# Nanobody mutations against a bacterial plasmid stabilization protein

Target, the plasmid stabilization protein: MNYAVLVTDHVRRYAEGLPAEMKQLFVGAHTILSENPHKGHAMVGRLEGLRRFKAGPFRLVYEVDEKRRTLTTLMISWDS

Starting nanobody, numbered sequentially like the target: QVQLVESGGGLVQPGGSLRLSCAASGIFSEPLVMGWYRQAPGKQRELVARSLSKDVAIYADSVKGRFTISRDNDKSTVYLQMNSLKPEDTAVYYCNIIVLLPDGDSLEKSWGQGTQVTVSS

A model of the two together, with the target as the first chain:
């Protein structure tokens, strides 16, 4: 069963402002992560517990709640 | 630098209520996530409630229907209203926030010092 995808208000507003092609990449990235949230890389140091995932030009920072089977995207930015 | 000040803990009888507050300072933008965790003696720290947005909050199953998380963005403060308290709710309650740093590309996670909640058995 796939993980439920949640986003912060920050990410929701960011995604609402994307061009259609970029929205498709946003959705595709979250489909991938919902099937296997461990495809991203664990972050270290002060950000331990968070994960990052590169989806084309995007870098997503998210966290996984294994007990509730949710992932929450906290931030999205360009990562060229 | 981010500082968190928790208040509102104390001793209460079963069935009673408490309201916890956590005021954040040294932040440059609205927190992305604000939440409450708790740790009872001999147990691991566990999620109590987490506010992801104005409209979305997550609760531990054990507190759902009894506890309510809320925000006051003007005061950069998160609250936890705890009703129908049980002895099992006895723990140190910690505030946690995640904020975006001024560069727009970095995050900071911060924890409060904790506030004791004791529900007499």
């Amino acid at each position: 069963m796939n993980y439920a995808v949640l986003v912060t208000d920050h990410v929701r507003r960011y995604a609402e402002g994307l061009p259609a092609e970029m929205k498709q990449l946003f959705v595709g990235a979250h489909t991938i992560l919902s099937e296997n949230p461990h495809k991203g890389h664990a972050m270290v140091g002060r950000l331990e517990g968070l994960r990052r995932f590169k989806a084309g030009p995007f870098r997503l920072v998210y966290e996984v709640d294994e007990k509730r089977r949710t992932l929450t995207t906290l931030m999205i930015s360009w990562d060229s | 630098q981010v500082q968190l000040v928790e208040s509102g803990g104390g001793l209460v009888q079963p069935g009673g209520s408490l309201r916890l507050s956590c005021a954040a300072s040294g932040i440059f933008s609205e927190p992305l996530v604000m939440g409450w965790y708790r740790q009872a003696p001999g147990k691991q720290r566990e999620l109590v409630a987490r506010s992801l947005s104005k409209d979305v909050a997550i609760y531990a199953d054990s507190v759902k229907g009894r506890f309510t998380i809320s925000r006051d963005n003007d005061k950069s403060t998160v609250y936890l209203q705890m009703n129908s308290l049980k002895p099992e709710d006895t723990a140190v309650y910690y505030c946690n926030i995640i904020v975006l740093l001024p560069d727009g590309d970095s995050l900071e996670k911060s924890w409060g010092q904790g506030t004791q909640v004791t529900v007499s058995s």

All structures and binding effects here are computed, not measured.

## CDR2 and CDR3 contacts

Round 1 is Y59W+D105E+S106E. Binder Tyr59 grazes target Arg68, Asp105 makes a backbone hydrogen bond with target Arg59, and Ser106 brushes target Met75. The variant scores below the start. New salt bridges (binder Glu106 to target Arg46, binder Glu30 to target Arg13) and a Trp59 backbone bond to Arg68 apparently fail to offset losing the Arg59 bond and some CDR3 packing. No single mutation can be blamed.

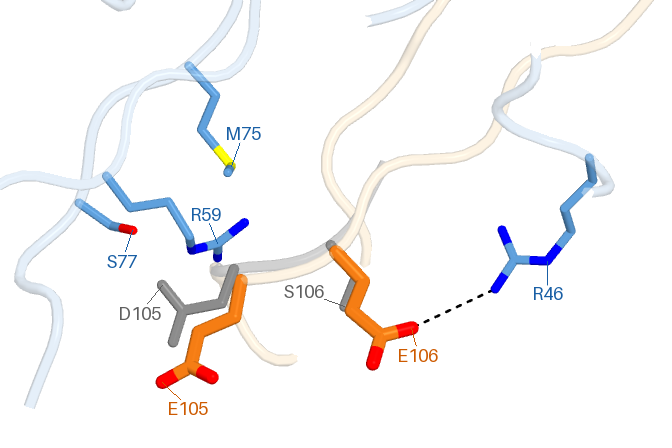
D105E and S106E near target Arg46, Arg59, Met75 and Ser77, with old side chains gray, new ones orange and target residues blue. Each close-up shows one of several predicted models, with close polar atoms joined by dashes; only those that persist from model to model count as bonds in the text.

Round 2, G104T, replaces a glycine that skims target Met75. By the model, binding becomes less likely. Threonine finds no lasting partner and may restrict a loop shape that glycine allows.

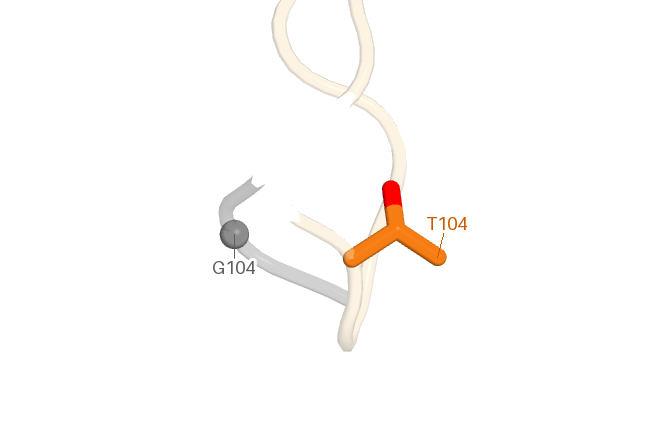
G104T, with the old binder overlaid on the new pose.

In round 3, L107Y changes a leucine nestled against target Val61, Leu74 and Met75. The score falls far below the start. The model cannot place this binder reliably, perhaps because a large ring with a hydroxyl fits the hydrophobic patch poorly.

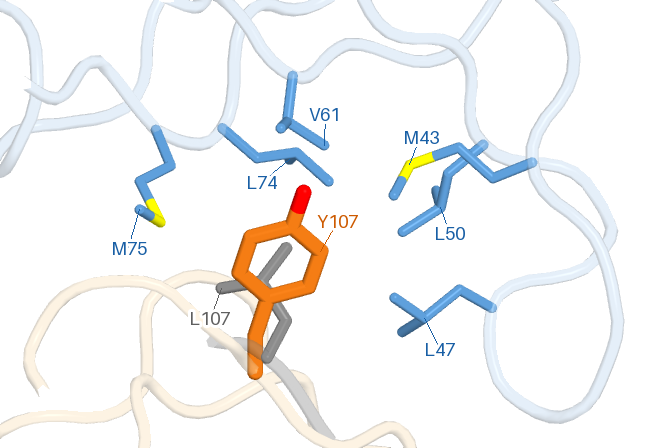
L107Y amid target Met43, Leu47, Leu50, Val61, Leu74 and Met75.

Round 4 tries K54R, where lysine has a backbone hydrogen bond with target Asp9. It scores about level with the start. The bond survives, probably because it does not depend on the side chain, though binder Leu107 loses target Leu74.

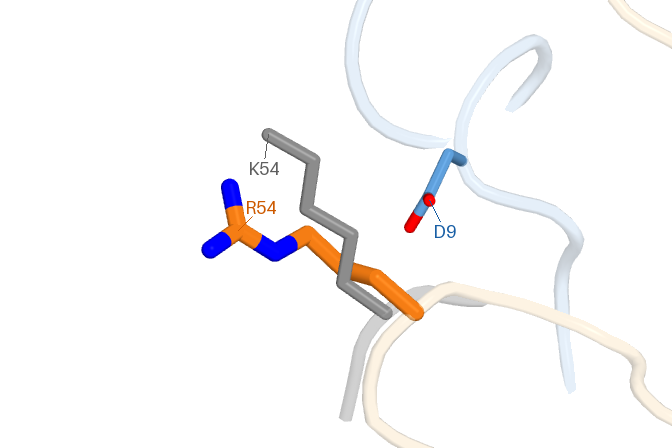
K54R beside target Asp9.

D105W, in round 5, replaces the aspartate bonded to target Arg59. This design is less likely to bind, by the model. Tryptophan only brushes target Met75 and Ser77, and binder Lys109 leaves target Leu50. Although binder Glu108 gains a salt bridge to target Arg46, a short acid seems better suited beside Arg59.

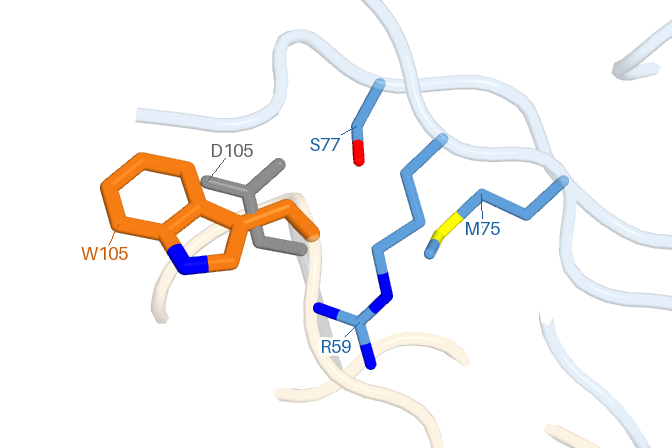
D105W with target Arg59, Met75 and Ser77.

Round 6 makes V99W, at a valine with no persistent target contact. It scores above the start and becomes the current lead. Tryptophan also stays clear of the target, so it may act by repositioning the loops. Binder Glu30 gains a salt bridge to target Arg13, Tyr59 a backbone bond to target Arg68, and Leu100 contact with target His10, while binder Ser53, Ile58 and Leu107 each lose some packing.

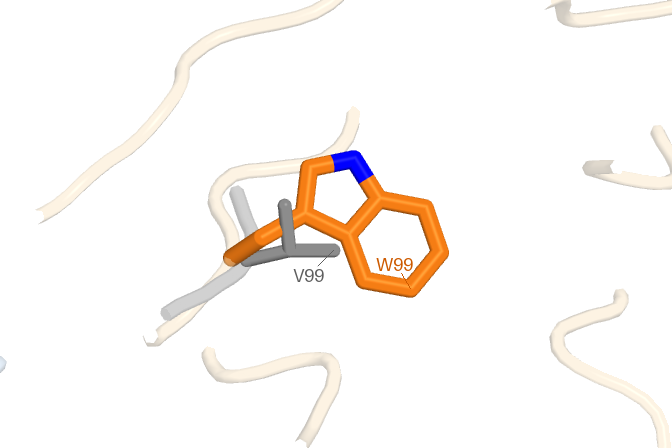
V99W, with no target residue near enough to draw.

## Around target His10 and Met75

Round 7 introduces L100F, where leucine rests against target His10 and Met75. The model finds binding far less likely than for the current lead. No dependable pose emerges, suggesting that the space cannot take a rigid ring.

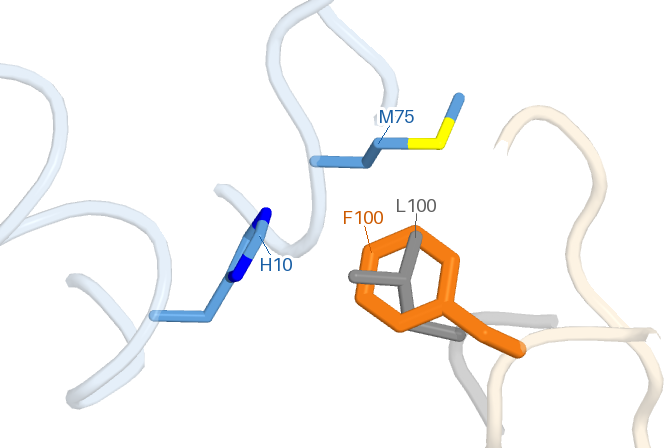
L100F with target His10 and Met75.

In round 8, L32Y alters the CDR1 leucine that also leans on target His10. It scores far below the current lead. The binder's placement becomes uncertain, and tyrosine may simply be too large here.

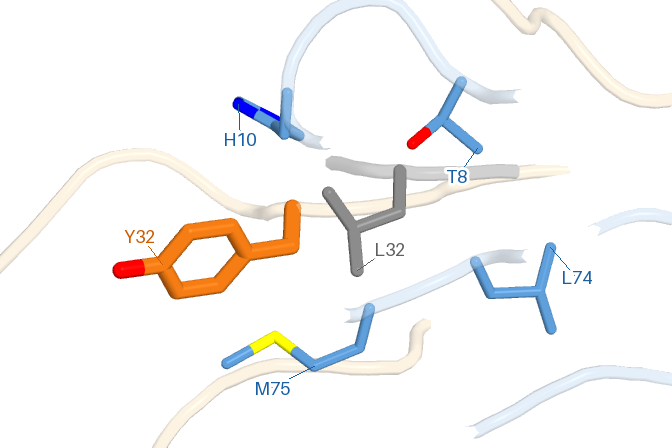
L32Y near target Thr8, His10, Leu74 and Met75.

Round 9, E30Q, neutralizes the glutamate paired with target Arg13. Binding is less likely, by the model. Glutamine holds no target contact despite its similar size, pointing to charge as the useful feature. Binder Ser53 regains target Asp9, evidently without compensating.

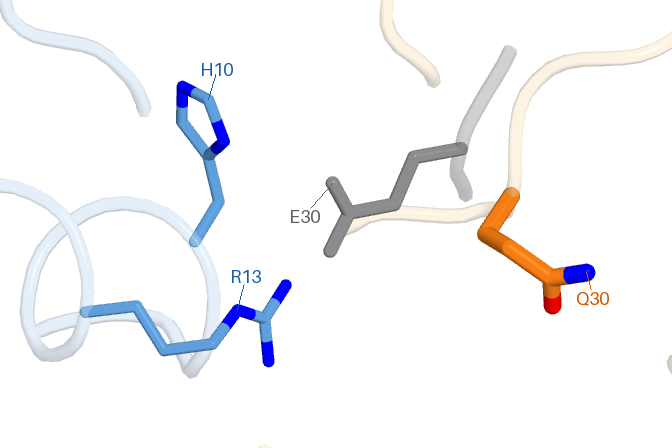
E30Q with target His10 and Arg13.

Round 10 tests G104S on the glycine lightly touching target Met75. The result scores below the current lead. Serine does not engage the target, and neighboring binder Asp105 trades a hydrogen bond with target Ser77 for simple contact. As with threonine, adding a side chain probably disturbs the loop.

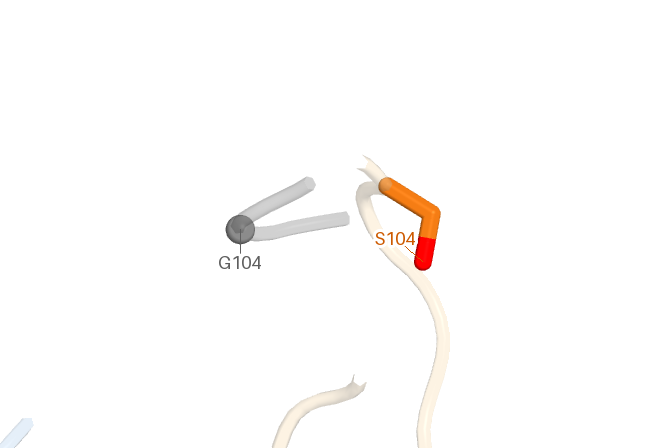
G104S, with the old binder superimposed on the new pose.

## CDR1 and CDR2 along the target's first strand

Round 11 is L52I, at a leucine lying against target Leu6 and Thr72. The model rates it more likely to bind, making it the current lead. Isoleucine keeps both partners, while at target Arg68 packing by binder Leu47 replaces the bond from binder Tyr59. Branching nearer the backbone may fit the strands better, but the contacts do not settle this.

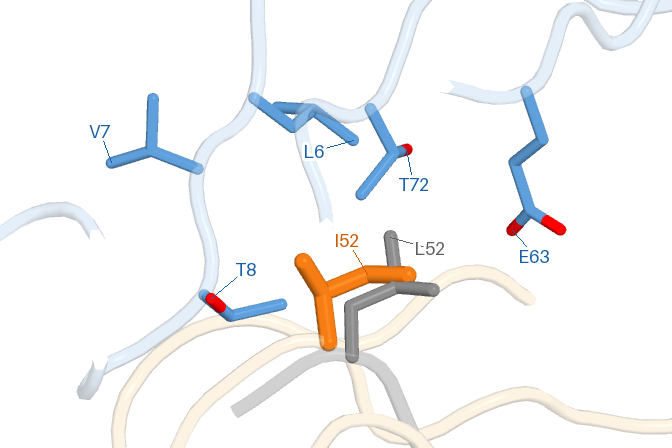
L52I among target Leu6, Val7, Thr8, Glu63 and Thr72.

Round 12 combines F28T+S29G+K54E. Binder Phe28 and Ser29 have no regular target partners, and Lys54 has its backbone bond with target Asp9. The combination scores above the current lead and replaces it. Thr28 and Gly29 remain out of contact, Glu54 keeps the bond despite bringing like charges together, and binder Glu30 gains a hydrogen bond to target His10. CDR1 may have settled differently, but the individual contributions are unresolved.

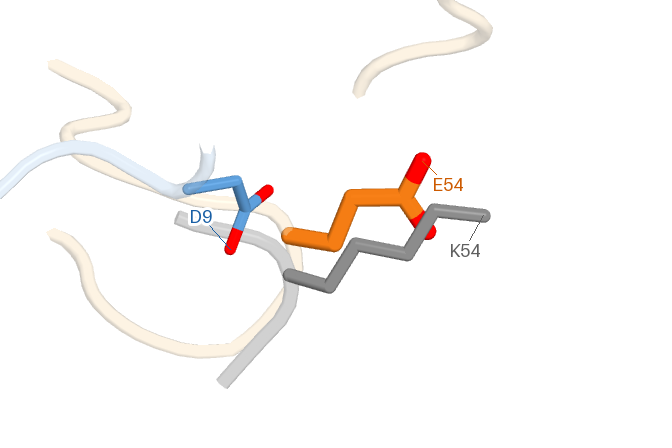
K54E next to target Asp9.

In round 13, I52Q puts an amide where isoleucine meets target Leu6 and Thr72. It scores below the current lead. Glutamine hydrogen-bonds to target Glu63 and Thr72 but gives up Leu6, and binder Glu30 loses its bond to target His10. Hydrophobic packing seems worth more here than the added polar bonds.

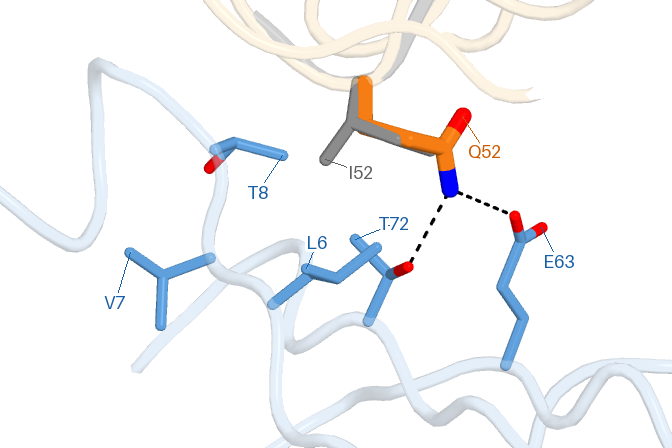
I52Q with target Leu6, Val7, Thr8, Glu63 and Thr72.

Round 14, E54W, replaces the glutamate close to target Asp9. The predicted chance of binding hardly moves, so the current lead stays. Tryptophan removes the like-charge pairing and lies against Asp9. The backbone bond persists, as with lysine, arginine and glutamate, and is probably what counts.

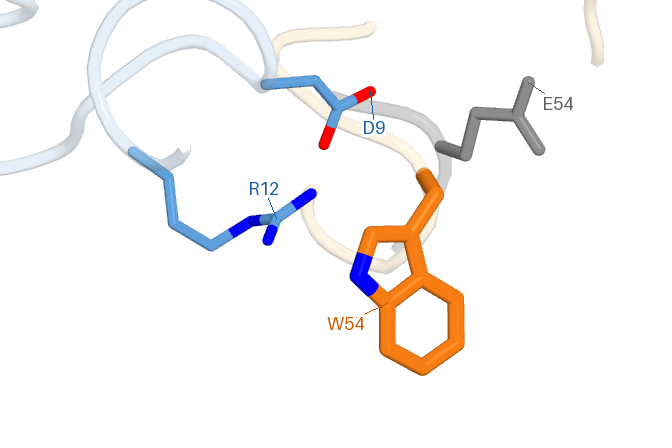
E54W near target Asp9 and Arg12.

L32D is the mutation in round 15, where leucine now contacts both target His10 and Leu74. By the model, this binder is far less likely to bind. Aspartate hydrogen-bonds to target Thr8 instead, binder Val33 loses target Leu74, and binder Asp105 loses a salt bridge to target Arg59. Together with tyrosine, this suggests that the site needs a medium-sized nonpolar side chain.

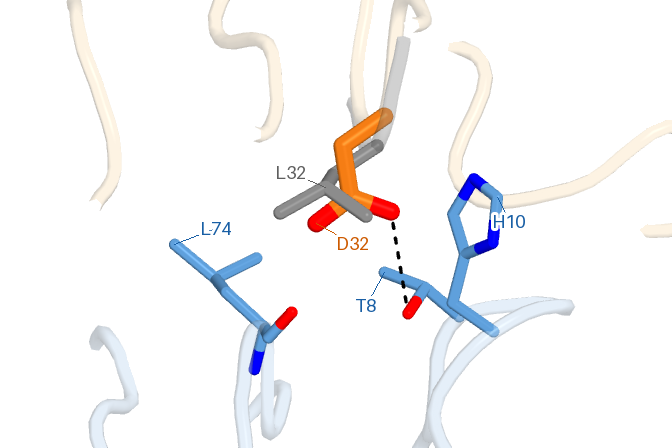
L32D beside target Thr8, His10 and Leu74.

## The target's sheet and the Arg46 loop

Round 16 joins I52V+D105E+L107F. Binder Ile52 contacts target Leu6 and Thr72, Asp105 bonds with target Arg59 and Ser77, and Leu107 sits against target Leu47, Val61 and Met75. The variant scores below the current lead. Val52 and Phe107 keep those partners, whereas Glu105 loses both bonds and only grazes Met75. The longer acid is a plausible cause, though it is never tested alone.

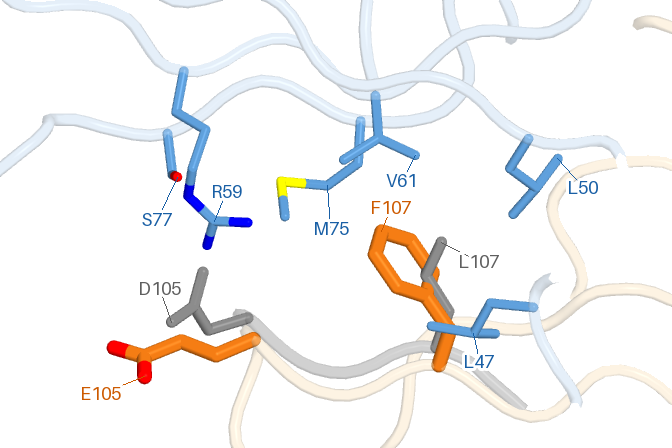
L107F and D105E near target Leu47, Leu50, Arg59, Val61, Met75 and Ser77.

Round 17 makes E108I, at a glutamate salt-bridged to target Arg46. The score is essentially unchanged, and the current lead is kept. Isoleucine forms no replacement contact, so the bridge appears to add little, perhaps because it is exposed to water.

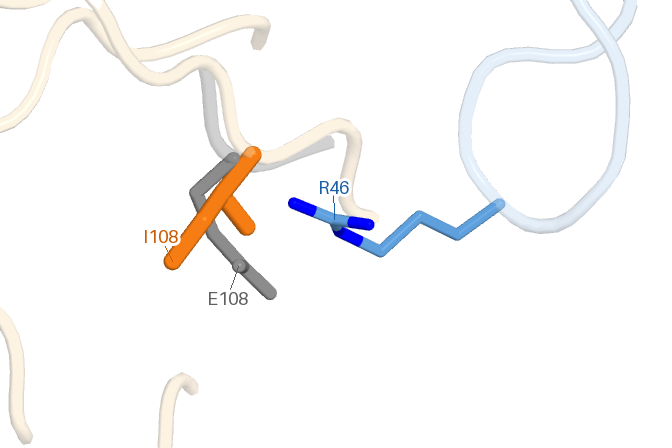
E108I with target Arg46.

## What the target favors

The best design is the one from round 12, carrying F28T+S29G+L52I+K54E+V99W. It scores far above the start, with a confidently predicted interface.

Its sequence: QVQLVESGGGLVQPGGSLRLSCAASGITGEPLVMGWYRQAPGKQRELVARSISEDVAIYADSVKGRFTISRDNDKSTVYLQMNSLKPEDTAVYYCNIIWLLPDGDSLEKSWGQGTQVTVSS

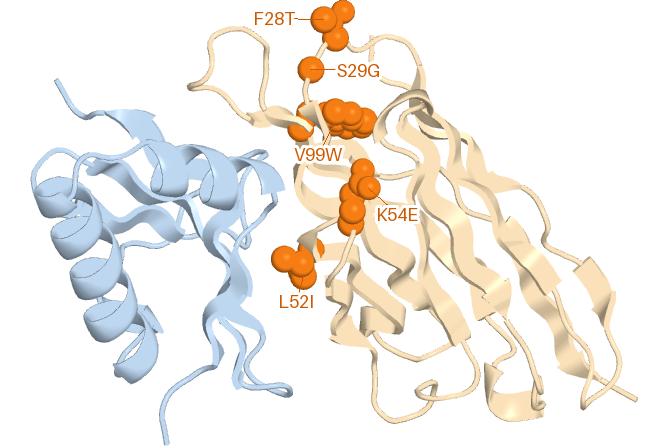
The final complex, target pale blue and binder pale orange, with side chains that differ from the start as orange spheres.

The predictions favor an interface built on medium-sized aliphatic side chains. Binder Leu32 and Leu100 meet target His10 and reach Leu74 and Met75, respectively. Binder Leu107 covers target Leu47, Val61 and Met75, and binder Ile52 rests on target Leu6 and Thr72. Tryptophan at binder position 99 helps without direct contact.

Among polar positions, the model prefers binder Glu30 facing target Arg13 and His10, and the short binder Asp105 facing target Arg59 and Ser77, with glycine before it at 104. Binder Arg50 pairs with target Glu63 and binder Lys109 with the backbone of target Glu48, though neither is varied. Binder positions 54 and 108 appear tolerant.

The predictions argue against tyrosine at binder positions 32 and 107, phenylalanine at 100, and trading hydrophobic contact at 32 or 52 for hydrogen bonds. They also disfavor neutralizing Glu30, replacing Gly104 or enlarging Asp105.